# Substitutions in a nanobody modelled against a bacterial glyoxalase-like protein

An arginine on a β-strand marked the site studied here, on a bacterial glyoxalase-like domain-containing protein. Around it lay loops rich in proline and hydrophobic residues. All structures and effects below came from prediction, not measurement, and real binding may differ.

Target sequence: MRFELDHLFVCTAPGAPEAEKLVEFGLHEGPPNRHPGQGTANRRFAFANAMIELLWVSDAHEAQSERARRTLLWERWSGREAEASPFGICLRPADSSSTEPPFPAWQYRPTYLPDPLLMYIGDAGIEEPMWVYLDFMRRSQS

Starting nanobody: QVQLQESGGGLVQPGGSLRLSCAASGTDLSIDFVGWYRQAPGKERELVASIFDFDSVYYAESVEGRFTISRDNVKNTLYLQMNSLKPEDTAMYYCRDYETKSWGQGTQVTVSS

This is the structural model for those sequences.
């Protein structure tokens, strides 16, 4: 079973002012995204086969909602300069045979993903990076 | 106002190919999660393929290896290349923008000998 990096995220201040430094460094900013129902938003920087997501809580009420709360994204973002790791590591299968996450996980169904798709979220606490496995993701090179 | 317009359906023989298009206005397909669904007579609408950031894609098992999803960000158009078509691929095909929850009107694909 092989896995590869789909993207990393880093918790930032609202609006990701840190993105300006990445642009100055010479990285190319892609389109931003929003996560309705999860209360987060991002600014994104694309590479050939991976992405860096600069992520913040845009709606604290949604981020603390019943659906989103177990992700601990509210706690992670809120504690990002203290006890929480501000990082997330999102993996995808490297080949078409992958079906299970490479870590103990629970199934998360955010409202912004279509049924039957879901994310696997690692059980680690907020002092570690948030681990995510996207078993449905493939590279588009067919 | 978001509008999605599918085209490219038709009648084709088994083993044939079709390329579906979904032209969008009122939204930017380059930044949204987007995909194709299909609904055969008497069945539920099912997800066929999705495209996400950075050419990451999803395919339903029934179409993997035969269908290819892509988009042209300049034309704001989503595509579905369908090869090696089978009679069970007969359905109305819809594109969808997941973030706006918008649907197109659909384009009929019929695979028949």
């Amino acid at each position: 079973m092989r896995f590869e990096l789909d993207h990393l995220f880093v918790c930032t201040a609202p609006g990701a002012p840190e993105a300006e430094k990445l642009v100055e460094f010479g990285l190319h900013e892609g389109p931003p995204n929003r996560h309705p129902g999860q209360g987060t938003a991002n600014r994104r920087f694309a590479f050939a086969n991976a992405m860096i997501e600069l992520l913040w809580v845009s709606d604290a009420h949604e981020a603390q909602s019943e659906r989103a709360r177990r992700t601990l994204l509210w706690e992670r973002w809120s504690g990002r300069e203290a006890e929480a790791s501000p990082f997330g590591i999102c993996l995808r299968p490297a080949d078409s045979s992958s079906t299970e996450p490479p870590f103990p996980a629970w199934q998360y169904r955010p409202t912004y993903l279509p049924d039957p798709l879901l994310m696997y979220i690692g059980d680690a606490g907020i002092e570690e990076p948030m681990w995510v496995y996207l078993d449905f993701m493939r590279r588009s090179q067919s | 106002q978001v509008q999605l317009q599918e085209s490219g359906g038709g009648l084709v023989q088994p083993g044939g190919s079709l390329r579906l298009s979904c032209a969008a206005s009122g939204t930017d397909l380059s930044i949204d999660f987007v995909g194709w669904y299909r609904q055969a007579p008497g069945k539920e609408r099912e997800l066929v393929a999705s495209i996400f950031d950075f050419d990451s894609v999803y395919y339903a098992e029934s179409v993997e290896g035969r269908f290819t999803i892509s988009r042209d960000n300049v034309k704001n158009t989503l595509y579905l290349q369908m090869n090696s078509l089978k009679p069970e691929d007969t359905a109305m095909y819809y594109c969808r923008d997941y973030e706006t929850k918008s649907w197109g009107q659909g384009t009929q694909v019929t695979v028949s000998s």

Residues are numbered sequentially along each chain, not by an antibody scheme. Each step altered the nanobody and was compared with the template, the best design up to that point.

## Step 1: Ile31 to Tyr, Ser56 to Tyr, Glu99 to Asp

Ile31 in CDR1 lay against target Pro31, Ser56 in CDR2 met target Met137, and Glu99 in CDR3 grazed target Asn33 and Arg34. Replacing them was predicted to destabilize the complex, and the template stayed. No reliable binding mode emerged, though the bulky tyrosines may have crowded the interface.

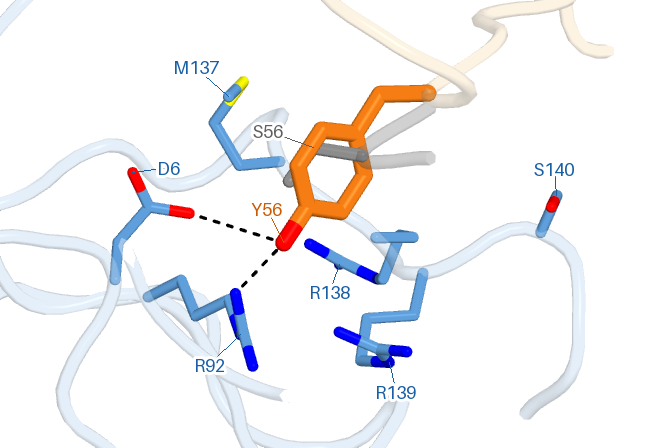
Ser56 to Tyr near target Asp6, Arg92 and Met137, with the old side chain gray, the new one orange and target residues blue. Dashes in these pictures mark polar contacts in a single prediction; some don't hold up in repeat predictions, and the text doesn't count them.

## Step 2: Ile31 to Leu, Tyr58 to Val

Ile31 contacted target Pro31, while Tyr58 in CDR2 rested on target Leu117 and Phe136. The pair was predicted to be harmful and was dropped. The nanobody could not be placed with confidence. Valine may have been too short to cover that hydrophobic patch, but leucine could also have contributed.

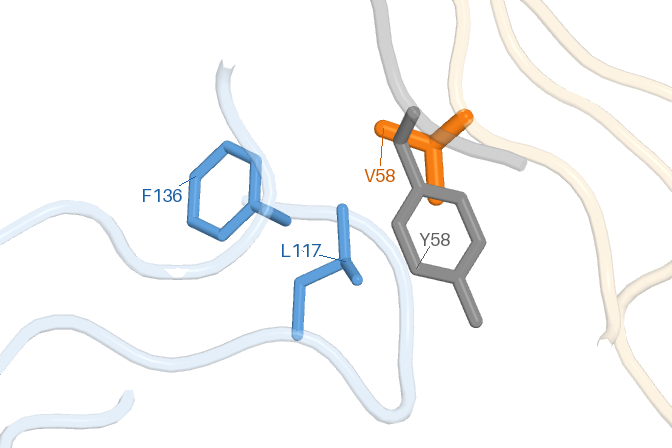
Tyr58 to Val beside target Leu117 and Phe136.

## Step 3: Lys101 to Ser

Lys101 in CDR3 only brushed target Thr111. Serine was predicted to be harmless but no improvement, so lysine remained. The shorter residue made no lasting target contact, suggesting that the position contributed little in this template.

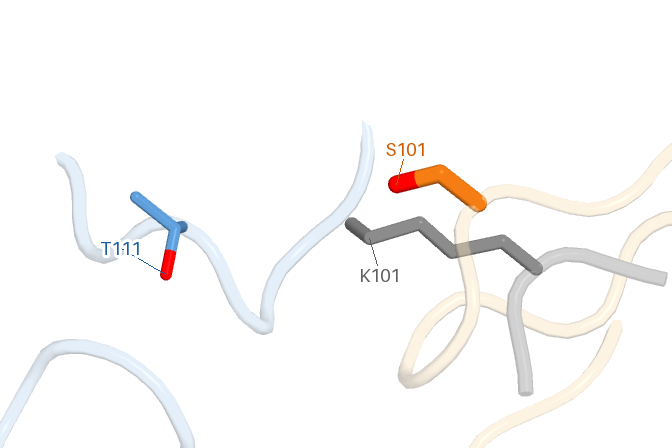
Lys101 to Ser near target Thr111.

## Step 4: Asp55 to Ile, Glu99 to Ile

The backbone of Asp55 in CDR2 hydrogen-bonded to target Ser140, and Glu99 lay at the fringe of target Asn33 and Arg34. Together the isoleucines were predicted to stabilize the complex, and this design became the template.

Ile55 settled against target Asn49 and Ala50 and formed a main-chain hydrogen bond with Ser140, while Ile99 remained peripheral. The salt bridge to target Arg44 passed from nanobody Asp53 to Asp32, leaving Asp53 near the like-charged target Asp6. New nonpolar contact at position 55 plausibly helped, although neither substitution was tested alone.

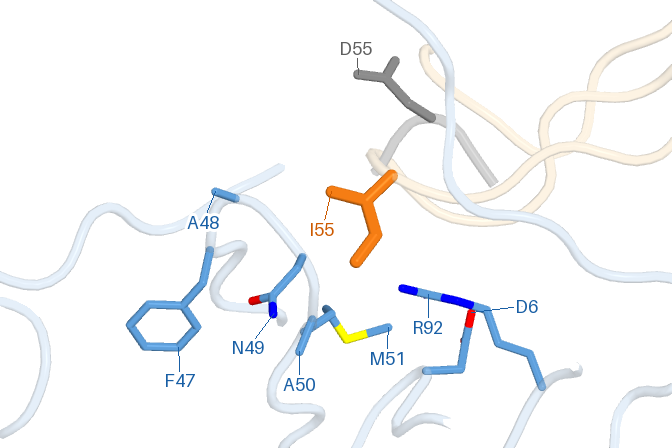
Asp55 to Ile near target Asn49, Ala50 and Met51.

## Step 5: Ser30 to Ala, Ile31 to Ser, Tyr98 to Glu

Ser30 in CDR1 had no persistent partner, Ile31 touched target Pro31, and Tyr98 in CDR3 lay on target Pro114. The combination was predicted to be helpful and was carried forward.

Ala30 took over the Pro31 contact, and Ser31 hydrogen-bonded to the backbone of target Pro32. Glu98 still met Pro114, and nanobody Lys101 gained a hydrogen bond to the backbone of target Thr111. Small CDR1 residues may have fitted the proline loop better, but their share of the gain was not isolated.

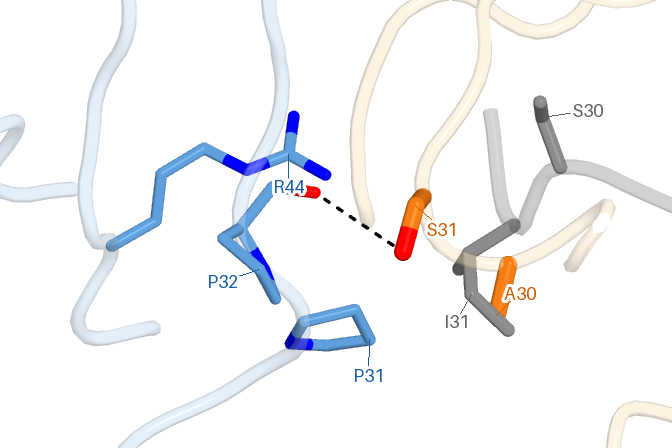
Ile31 to Ser and Ser30 to Ala near target Pro31, Pro32 and Arg44, with the old binder laid onto the new pose.

## Step 6: Ser31 to Thr, Phe52 to Pro, Phe54 to Glu

Ser31 bonded to the backbone of target Pro32. In CDR2, Phe52 spanned target Leu113, Pro114, Leu117, Phe136 and Met137, and Phe54 covered target Gly30, Pro31, Arg44, Ala46 and Met51. Predicted stability was about unchanged, and the template was kept.

Thr31 made a main-chain bond with target Arg34, and Glu54 formed a salt bridge with Arg44. Pro52 retained only Phe136 and Met137, so polar gains may have offset lost hydrophobic contact.

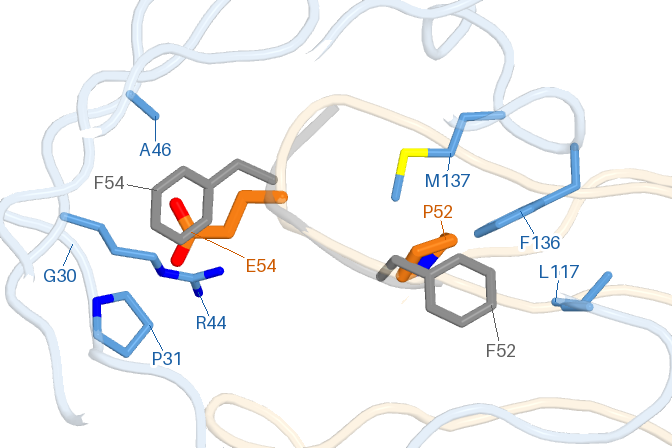
Phe52 to Pro and Phe54 to Glu near target Pro31, Arg44, Phe136 and Met137.

## Step 7: Ile55 to Ser, Tyr58 to Leu, Lys101 to Asp

Ile55 engaged target Asn49, Ala50 and Ser140, Tyr58 covered target Leu117 and Phe136, and Lys101 bonded to target Thr111. These substitutions were predicted to destabilize the complex greatly and were discarded. With no dependable pose, the cause remained uncertain, though each had altered a residue in contact with the target.

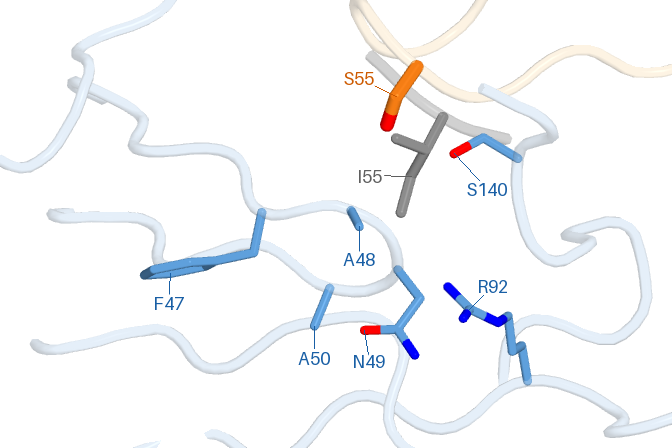
Ile55 to Ser near target Asn49, Ala50 and Ser140.

## Step 8: Phe33 to Val

Phe33 in CDR1 leaned on target Tyr112. Valine was predicted to be harmful, so phenylalanine stayed. Val33 only skimmed target Tyr112 and Pro114, probably because it lacked the reach and broad face of the ring.

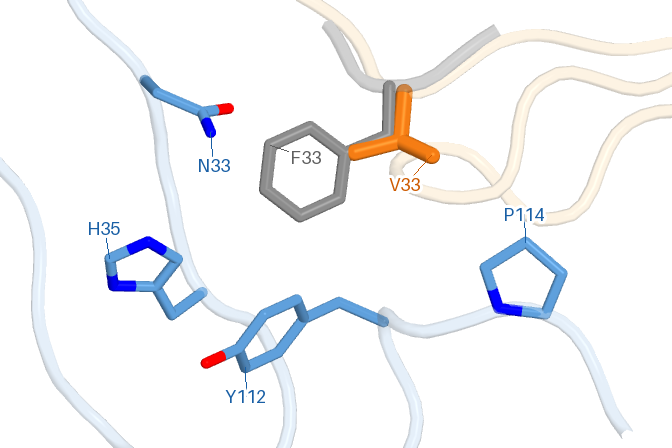
Phe33 to Val near target Tyr112 and Pro114.

## Step 9: Ser31 to Glu, Ser56 to Gly

Ser31 bonded to target Pro32, while Ser56 hydrogen-bonded to target Asp6 and Arg92 and touched Met137. The pair was predicted to be neutral and was not adopted.

Glu31 lay against target Asn33 and bonded to it through its own backbone. Gly56 lost the serine's hydrogen bonds, but nanobody Val57 gained contact with target Arg138. Either the hydroxyl was dispensable or the new contacts compensated.

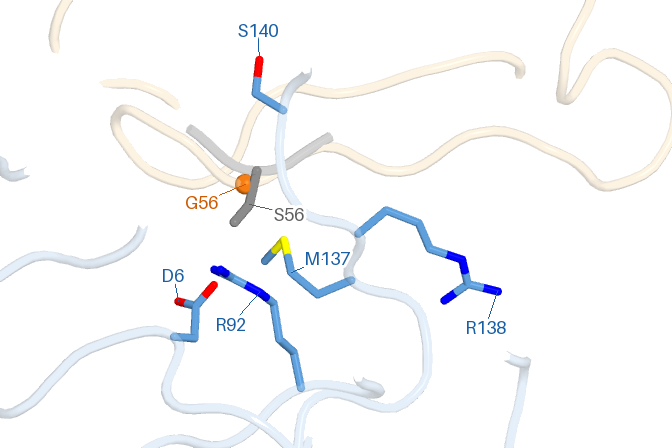
Ser56 to Gly near target Asp6, Arg92, Met137 and Arg138.

## Step 10: Phe54 to Glu

Phe54 contacted target Gly30, Pro31, Arg44, Ala46 and Met51. On its own, glutamate was predicted to stabilize the complex, and it entered the template.

Glu54 made only light contact with target Pro31, Ala46 and Ser140, without the salt bridge of step 6. Nanobody Phe52 gained a backbone hydrogen bond to target Arg44 but lost target Leu113 and Pro114, and Val57 met target Arg138. Removing the ring may have let CDR2 settle differently, although the contacts did not fully explain the gain.

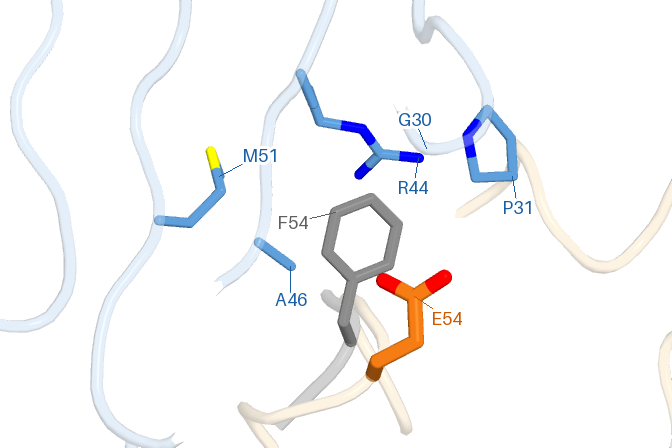
Phe54 to Glu near target Pro31, Arg44, Ala46 and Met51.

## Step 11: Ile55 to Leu, Tyr58 to Leu

Ile55 sat against target Asn49 and Ala50, and Tyr58 against target Leu117 and Phe136. Although both positions stayed hydrophobic, the change was predicted to be very harmful and was set aside.

Leu55 shifted to target Ala48 while still bonding to Ser140, and Leu58 kept the tyrosine's partners. Between them, nanobody Val57 lost its contact and main-chain bond with target Arg138. The altered shapes may have disturbed this backbone pairing.

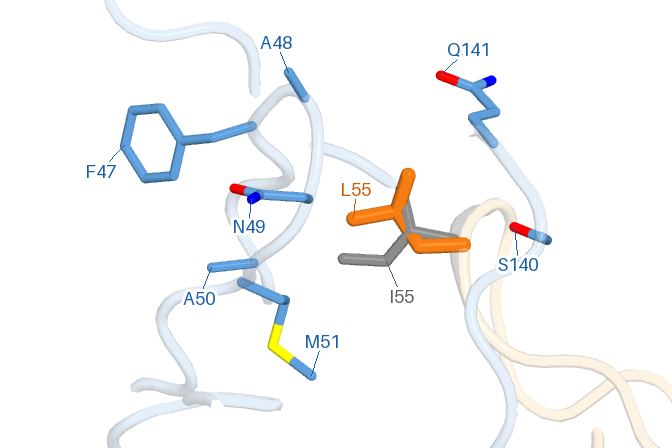
Ile55 to Leu near target Ala48, Asn49, Ala50 and Ser140.

## Step 12: Tyr58 to Gln, Lys101 to Arg

Tyr58 covered target Leu117 and Phe136, and Lys101 bonded to the backbone of target Thr111. A large destabilization was predicted, leaving the template in place. No trustworthy pose was obtained. Polar glutamine on a hydrophobic patch seemed the likelier cause, since arginine preserved the lysine's charge.

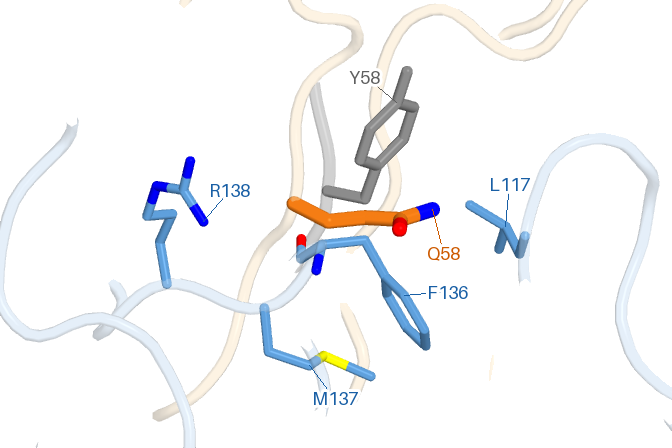
Tyr58 to Gln beside target Leu117 and Phe136.

## Step 13: Phe52 to His, Ser56 to Asp, Glu98 to Gln

Phe52 engaged target Arg44, Phe136 and Met137, Ser56 met target Asp6 and Met137, and Glu98 touched target Pro114. The set was predicted to destabilize the complex and was not retained.

The nanobody shifted. His52 bonded to target Asn33, Asp56 paired with target Arg44, and Gln98 bonded to the backbone of target Thr111 and Leu113. These gains apparently did not repay the hydrophobic contacts lost at position 52 and CDR1's lost hold on target Pro31 and Pro32.

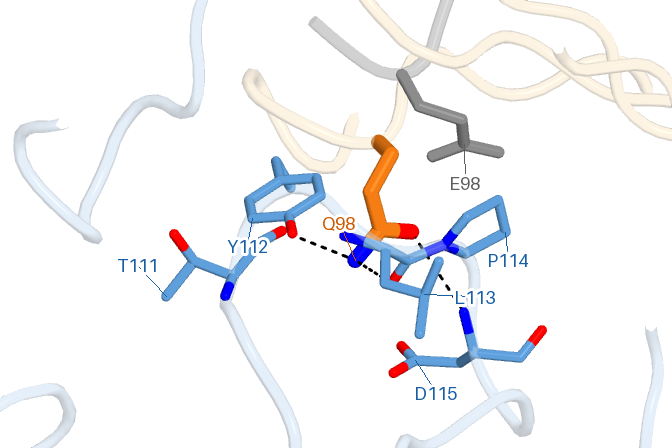
Glu98 to Gln near target Thr111, Tyr112, Leu113 and Pro114.

## Step 14: Ser56 to Asn

Ser56 hydrogen-bonded to target Asp6 and touched Met137. Asparagine was predicted to be harmful, and serine remained. Asn56 kept both interactions, but neighboring Val57 no longer lay against target Arg138. Given the tolerance for glycine in step 9, space here was probably limited.

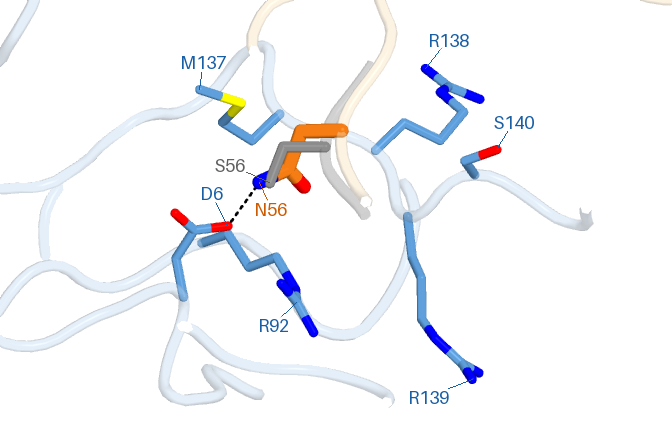
Ser56 to Asn near target Asp6, Met137 and Arg138.

## Step 15: Phe52 to Trp, Ser56 to Leu, Tyr58 to Met

Phe52 and Tyr58 shared target Phe136, Phe52 and Ser56 shared target Met137, and Ser56 bonded to target Asp6. The substitutions were predicted to be severely harmful, so none was kept. The model gave no convincing placement. Crowding at positions 52 and 56 and loss of the ring at 58 were both possible causes.

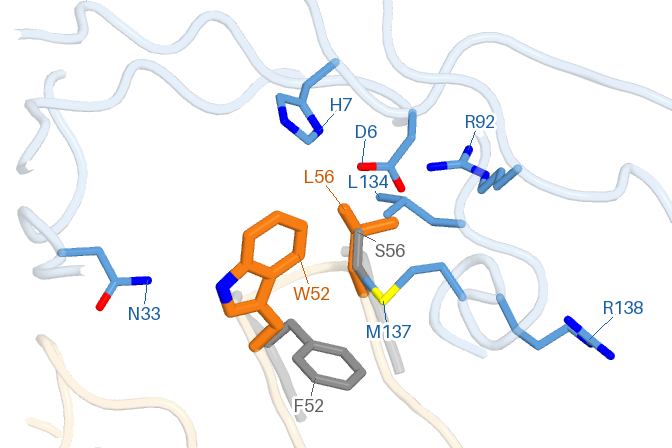
Phe52 to Trp and Ser56 to Leu near target Asp6, Arg92 and Met137.

## Step 16: Asp32 to Thr

In this template, Asp32 in CDR1 made only marginal contact with target Asn33. Threonine was predicted to be helpful and was adopted.

Thr32 was equally peripheral, but nanobody Phe33 gained contact with target Asn33 and His35, while Ser31 lost a backbone bond to target Arg44. The benefit was probably indirect, through better placement of the neighboring ring.

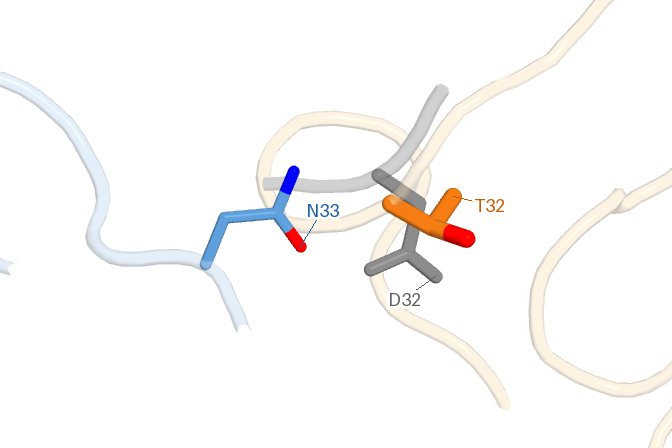
Asp32 to Thr near target Asn33.

## The resulting design

The design from step 16 was the best overall, with a confidently modelled interface and far greater predicted stability than the start. It carried Ala30, Ser31, Thr32, Glu54, Ile55, Glu98 and Ile99.

Final nanobody: QVQLQESGGGLVQPGGSLRLSCAASGTDLASTFVGWYRQAPGKERELVASIFDEISVYYAESVEGRFTISRDNVKNTLYLQMNSLKPEDTAMYYCRDEITKSWGQGTQVTVSS

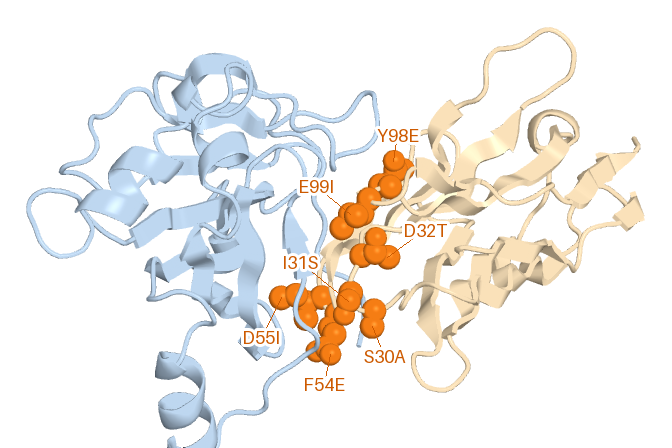
The final complex, with the target pale blue, the nanobody pale orange and the side chains that differ from the start as orange spheres.

## What the predictions favored

CDR2 carried much of the interface. The predictions favored aromatic Phe52 and Tyr58 over target Leu117, Phe136 and Met137, with framework Leu47 alongside. Every design lacking Tyr58 fared worse, although each also had other substitutions. Ile55 suited the pocket at target Asn49, Ala50 and Met51, and it and Val57 paired with the backbone of target Ser140 and Arg138. Position 54 preferred glutamate to phenylalanine, and position 56 appeared to need a small residue.

In CDR1, the predictions favored small residues at 30 and 31 against target Pro31 and Pro32, threonine over aspartate at 32, and a ring at 33 reaching target His35 and Tyr112. CDR3 added edge contacts, with Glu98 on target Pro114, Ile99 on target Arg34 and Pro36, and Lys101 bonded to target Thr111. Target Arg44 was ultimately held by the nanobody's backbone, with no salt bridge required.

The changes to avoid, on these predictions, were shrinking Phe33, replacing Tyr58, enlarging Ser56 and disturbing the contact between Val57 and target Arg138.